Target, an HNH nuclease domain-containing protein: MDQIRAWCGRPDVQVTVTRVIDLRKRLECQGYRPTPEIREHVIVRDGTCVFPWCGRNARLCDLDHVIPYDHDDPEQGGPTATDNLAPLCRRHHRLKTRGRWRYEMTEPGVFVWTSPLGHTYLRDHTGSRPIGRAWPEPGVPSPRDRIDAPDPDDLPDAHPPDL

Starting binder: MSYNVRPYKNRRRPDEFVANVPIRSGDGEYAVLVTIRARRARDIRPEVEVDGDIVRVRFYDERGRRLATVIVDLRTMDVEVRFYRR

Every structure and outcome below is a computed prediction, and none rests on a binding measurement.

## Candidate 1

Problem: The starting binder is the first parent sequence, the design to beat. What does Y8Q, in strand 1, do?

Solution: Predicted affinity is essentially unchanged, so the edit is dropped. Neither version docks reliably, leaving no contacts to compare.

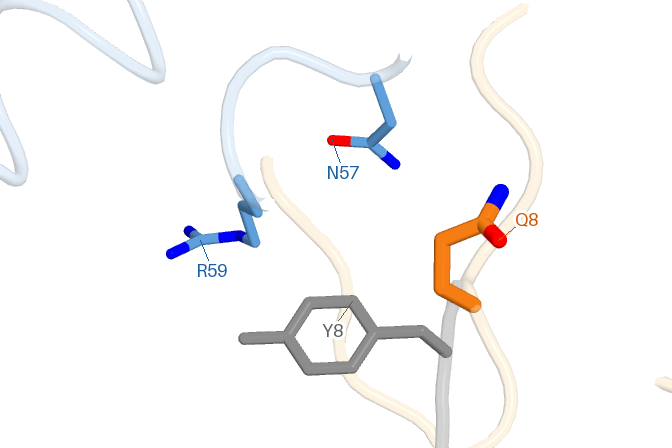
Y8Q with target Asn57 and Arg59; close-ups show the old side chain in gray, the new in orange and target residues in blue. The close-ups each come from a single predicted structure, whose polar contacts are dashed; the description keeps to bonds found in a majority of the models.

## Candidate 2

Problem: How do L33F in strand 3 and A68V in strand 6 fare together?

Solution: Predicted affinity stays level, and neither is kept. With both hydrophobic side chains enlarged, the binder still finds no dependable position.

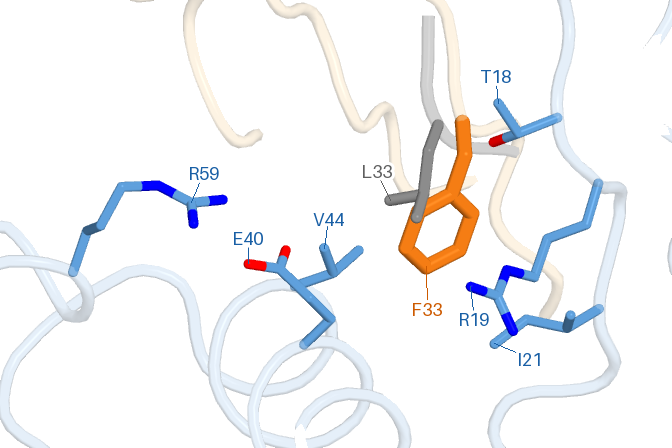
L33F with target Thr18, Arg19, Val44 and Arg59.

## Candidate 3

Problem: What follows from M77F in strand 7?

Solution: Predicted affinity is similar, and the parent sequence stands. Phe77 rests against target Val20, whereas Met77 could not be placed reliably, but this hydrophobic contact brings no clear gain.

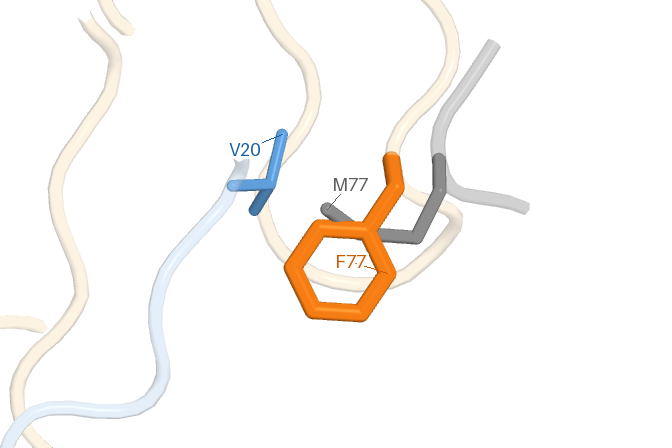
M77F with target Val20.

## Candidate 4

Problem: What does V79T, also in strand 7, do?

Solution: Predicted affinity is higher, and V79T enters the parent sequence. The previously unsettled binder now docks with Thr79 against target Val17. Threonine keeps valine's branched shape but trades a methyl for a hydroxyl; the contact does not explain why that helps.

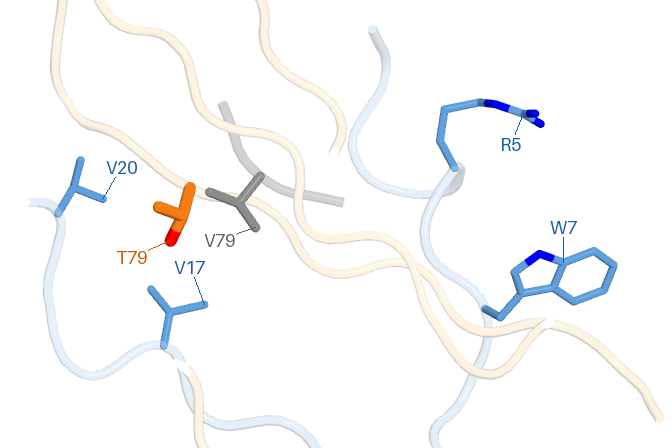
V79T with target Trp7, Val17 and Val20.

## Candidate 5

Problem: How does N4S, in strand 1, compare with the parent sequence?

Solution: Predicted affinity hardly moves, so Asn4 stays. Neither small polar side chain holds a contact with the target.

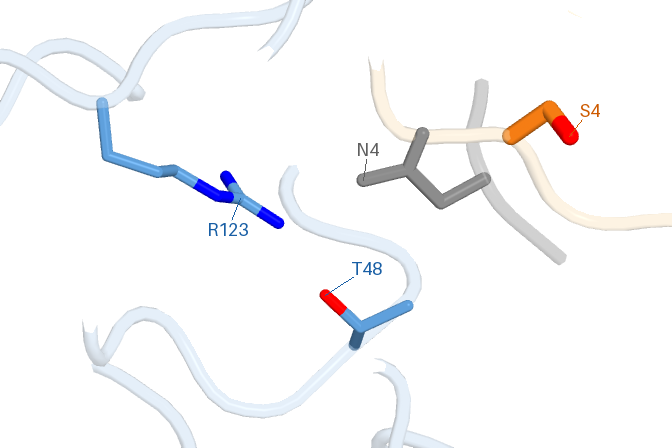
N4S with target Thr48 and Arg123.

## Candidate 6

Problem: Strand 3 receives E29I and V34L. What happens?

Solution: Predicted affinity is lower, and both are discarded. In the parent sequence, Glu29 pairs its backbone with target Leu23 and lies against target Arg24, while Val34 grazes target Val15 and Thr16. The candidate no longer docks reliably. Removing an acid beside arginine, or crowding the strand with leucine, could be responsible.

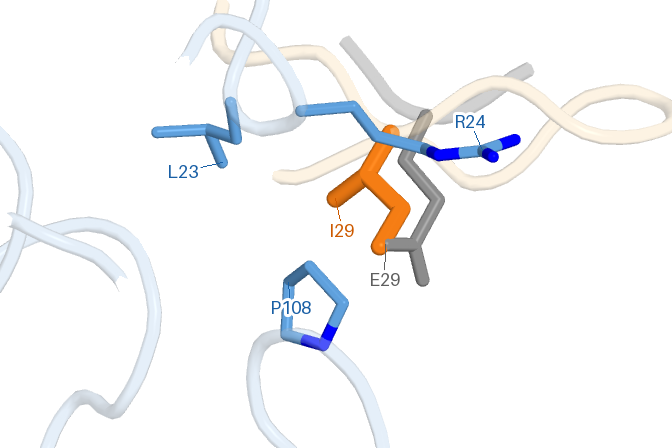
E29I with target Leu23, Arg24 and Pro108.

## Candidate 7

Problem: What comes of N4Y in strand 1 with R12D in a loop?

Solution: Predicted affinity is much higher, and both are carried forward. Tyr4 brushes target His125, where Asn4 had no lasting contact; binder position 12 has no stable partner before or after.

Binder Ser2 and Tyr3 gain contacts around target Arg45 and Asp46, including a backbone hydrogen bond, while binder Arg24 leaves target His125 and Leu33 stops leaning on target Arg19. This rearrangement may contribute, since the edited residues' own contacts do not explain so large a gain.

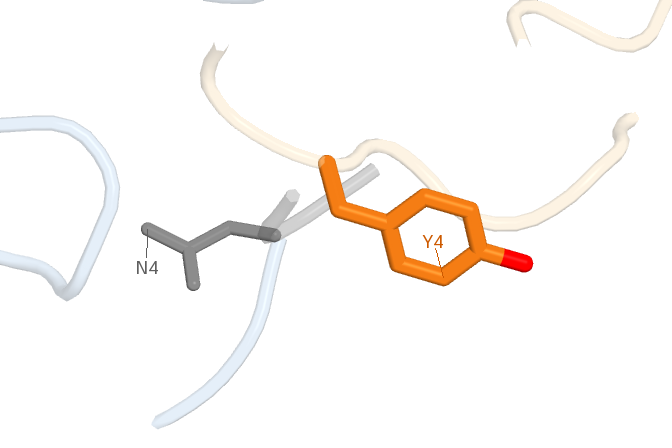
N4Y, with the old binder laid onto the new pose and no target residue near enough to draw.

## Candidate 8

Problem: Y8F, P22V and L33Q alter strands 1, 2 and 3. What is the result?

Solution: The candidate has higher predicted affinity and becomes the parent sequence. Tyr8 hydrogen-bonded to target Arg59; Phe8 instead lies over target Gly47 and Thr48. Val22 reaches target Leu23, where proline had no partner. Leu33 paired with the backbone of target Thr18 and Arg19; Gln33 keeps the Thr18 pairing, meets target Val44 and hydrogen-bonds to Arg59, which leucine's side chain cannot do.

The binder also shifts, giving up the Ser2 and Tyr3 contacts while its Asp12 forms a salt bridge with target Arg56. No single edit can take the credit.

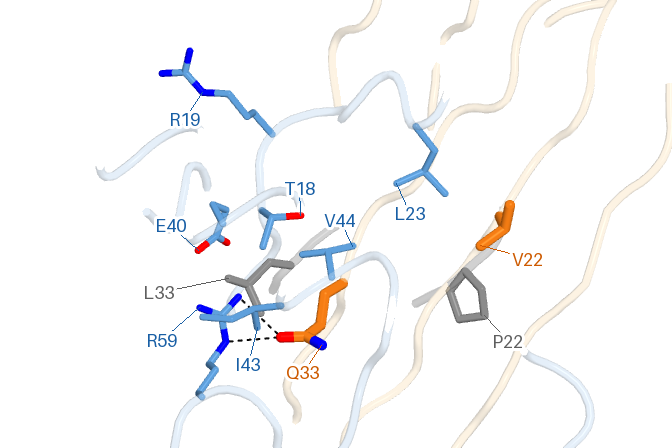
L33Q and P22V with target Thr18, Leu23, Val44 and Arg59.

## Candidate 9

Problem: What do R6M in strand 1 and E16Q in strand 2 do?

Solution: They leave predicted affinity about the same and are dropped. Arg6 hydrogen-bonds to the backbone of target Asp46 but sits near the positive target Arg123; Met6 touches target His125 instead. Lost bonding and relieved repulsion may cancel. Gln16 gives up only Glu16's faint contact with target Asn57.

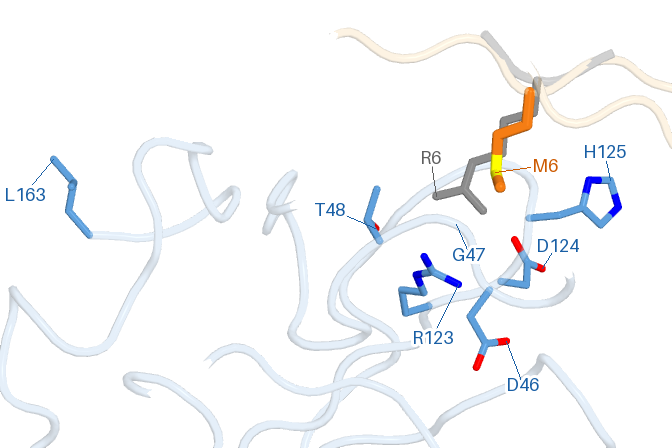
R6M with target Asp46, Arg123 and His125.

## Candidate 10

Problem: How do N20I in strand 2 and Y30N in strand 3 fare?

Solution: Predicted affinity is much lower, so the parent sequence stands. Ile20 touches target Val44 but cannot make Asn20's hydrogen bond to its backbone. Tyr30 lay across target Val20 and Asp22; the smaller Asn30 meets target Ile21 and bonds to the Asp22 backbone. Binder Asp27 and Glu29 also lose contacts with target Arg24. New backbone bonds along strand 3 apparently fail to compensate, though either edit could be at fault.

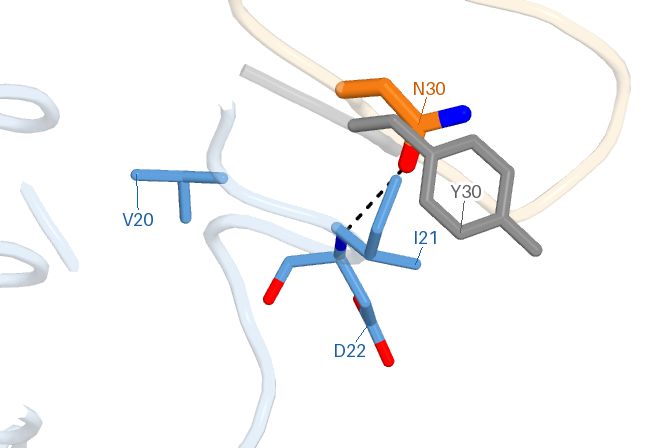
Y30N with target Val20, Ile21 and Asp22.

## Candidate 11

Problem: D27N removes a charge from a loop. What follows?

Solution: Predicted affinity holds steady, and Asp27 stays. Both residues hydrogen-bond to target Arg24 through their backbone, which probably makes the charge dispensable.

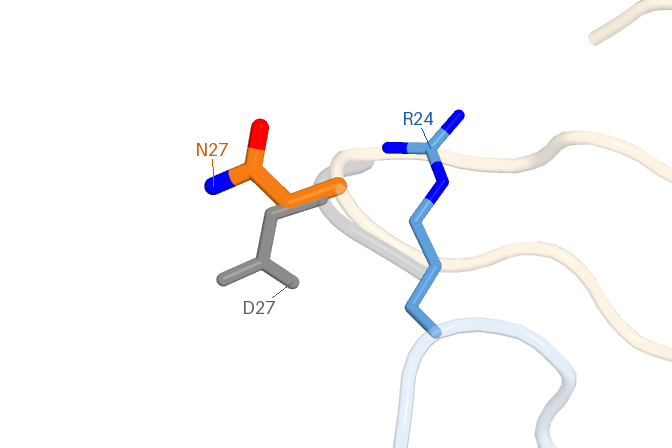
D27N with target Arg24.

## Candidate 12

Problem: What does Q33P do in strand 3?

Solution: It gives far lower predicted affinity and is discarded. Pro33 retains a backbone bond with target Thr18 but loses glutamine's contacts with target Val44 and Arg59. Binder Asp12 also loses its salt bridge to target Arg56. Proline lacks glutamine's reach and a backbone NH, so it plausibly both strains the strand and loosens the neighboring patch.

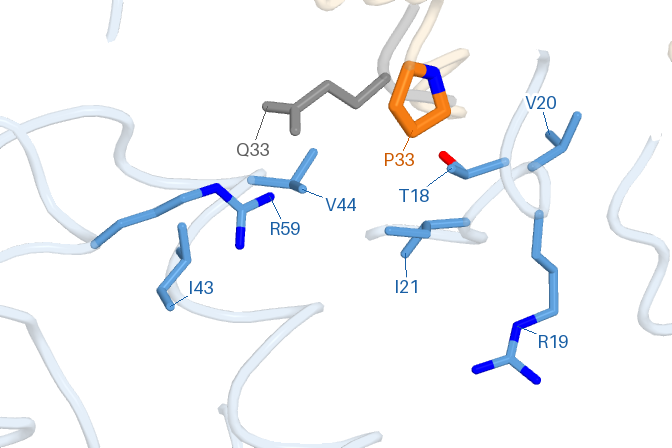
Q33P with target Thr18, Val44 and Arg59.

## Candidate 13

Problem: D12E lengthens an acidic loop residue. What is the effect?

Solution: Predicted affinity is comparable, and the edit is not kept. Glu12 preserves the salt bridge to target Arg56 but not aspartate's contact with target Leu60, suggesting that charge matters more than length here.

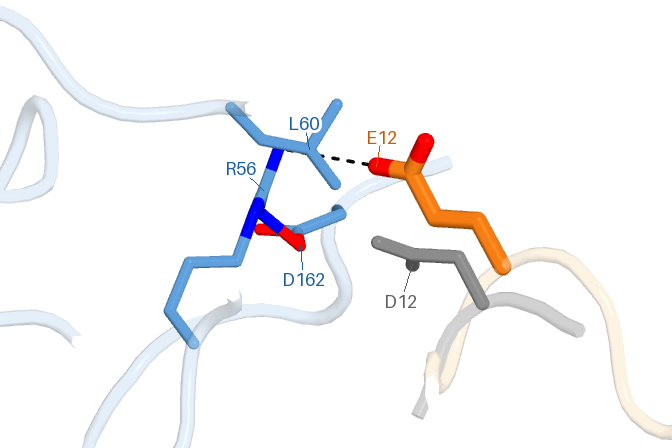
D12E with target Arg56, Leu60 and Asp162.

## Candidate 14

Problem: What comes of R66Y in a loop with F83H in strand 7?

Solution: There is little change in predicted affinity, so both are dropped. Tyr66 loses arginine's glancing contact with target Arg10. Phe83 nestles against target Ala6, Trp7 and Val15, whereas His83 only skims target Val13 and Val15. This edge seems tolerant, perhaps helped by binder Leu67 newly meeting Val13.

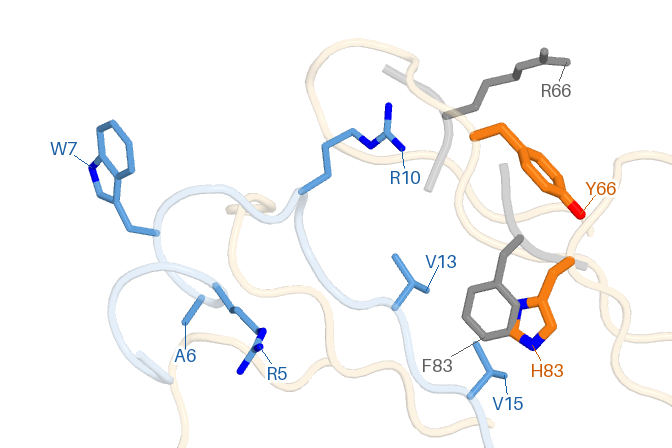
F83H and R66Y with target Trp7, Arg10, Val13 and Val15.

## Candidate 15

Problem: How do R6T in strand 1 and V81L in strand 7 fare?

Solution: Predicted affinity roughly matches that of the parent sequence, which stays. Thr6 grazes target His125, shedding both arginine's bond to target Asp46 and its proximity to target Arg123. Val81 touches target Ile4, Val15 and Val17; Leu81 keeps only Val15, which binder Ala68 now also meets. Extra bulk brings no evident benefit.

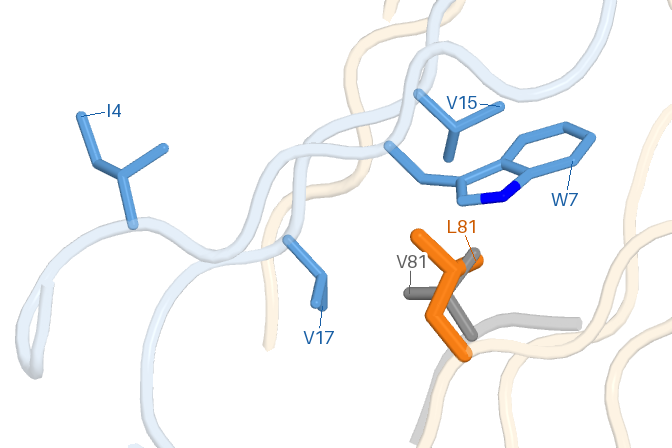
V81L with target Ile4, Trp7, Val15 and Val17.

## Candidate 16

Problem: R11D in a loop joins V32M and R37L in strand 3. What happens?

Solution: Predicted affinity is about equal, and none is kept. Asp11, like arginine, only brushes target Gly55 and Arg56. Met32 covers target Val17 and Val20 as valine did. Leu37 keeps the backbone pairing with target Gln14 and also leans on it. The main interactions survive, which likely explains the tie.

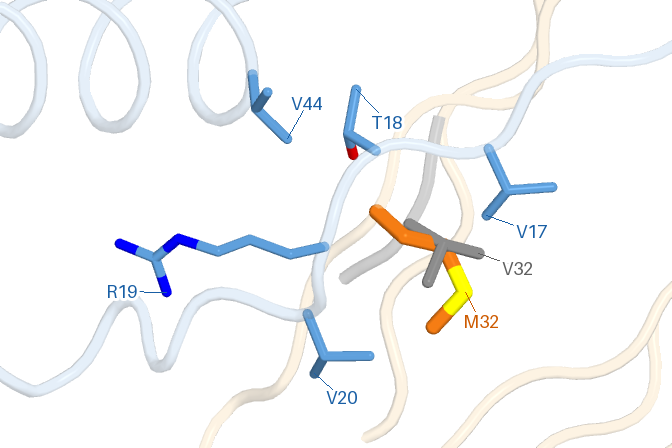
V32M with target Val17 and Val20.

## Candidate 17

Problem: What do the adjacent strand 3 edits V32S and Q33H do?

Solution: Predicted affinity is sharply lower, and both are discarded. Ser32 trades valine's hydrophobic contacts with target Val17 and Val20 for hydrogen bonds to target Thr18. His33 keeps the Thr18 pairing and touches target Ile43, Val44, Gly47 and Arg59, but hydrogen-bonds to target Asn57 instead of Arg59. Uncovering the valines or losing the Arg59 bond may outweigh the new contacts; the two effects cannot be separated.

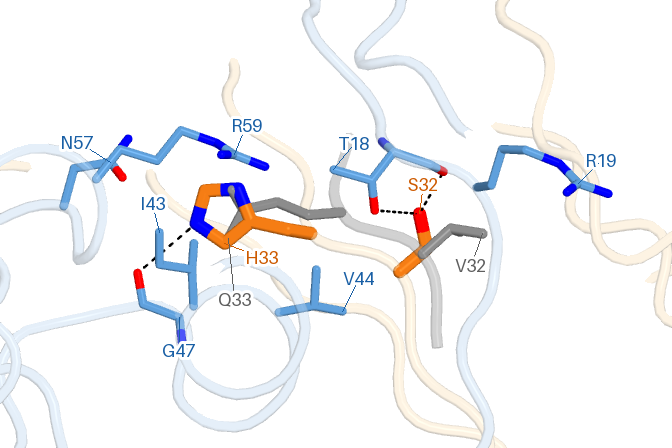
Q33H and V32S with target Thr18, Val44, Asn57 and Arg59.

## What the target wants

The best design is candidate 8, carrying N4Y, Y8F, R12D, P22V, L33Q and V79T, with much higher predicted affinity than the start.

Final binder: MSYYVRPFKNRDRPDEFVANVVIRSGDGEYAVQVTIRARRARDIRPEVEVDGDIVRVRFYDERGRRLATVIVDLRTMDTEVRFYRR

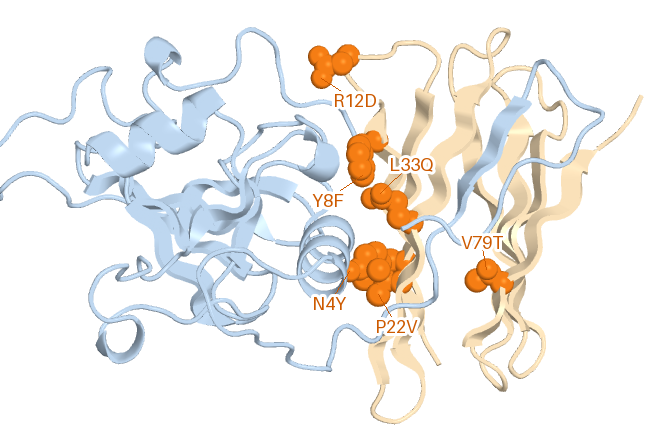
The final complex, with the target pale blue, the binder pale orange and side chains that differ from the start as orange spheres.

The predictions favor a binder whose strand 3 and following loop pair with the target backbone from Asp12 to Leu23, using binder positions 29, 31, 33, 35, 37 and 39. Between these, Tyr30, Val32, Val34 and Ile36 cover target Val15, Val17 and Val20, supported by binder Met77, Thr79, Val81 and Phe83. Mostly hydrophobic side chains suit this face, with methionine tolerated at 32, although threonine outperforms valine at 79.

Polar contacts complete the favored interface: binder Gln33 with target Arg59, Asn20 with the target Val44 backbone, Glu29 with target Arg24, and either acid at binder position 12 with target Arg56. Binder positions 6, 11, 27 and 66 appear permissive.

The predictions disfavor proline at binder position 33, along with the pairs E29I with V34L, N20I with Y30N, and V32S with Q33H. Those pairs suggest avoiding small polar residues over the target's valines, and hydrophobic replacements for side chains that anchor the binder at positions 20 and 29.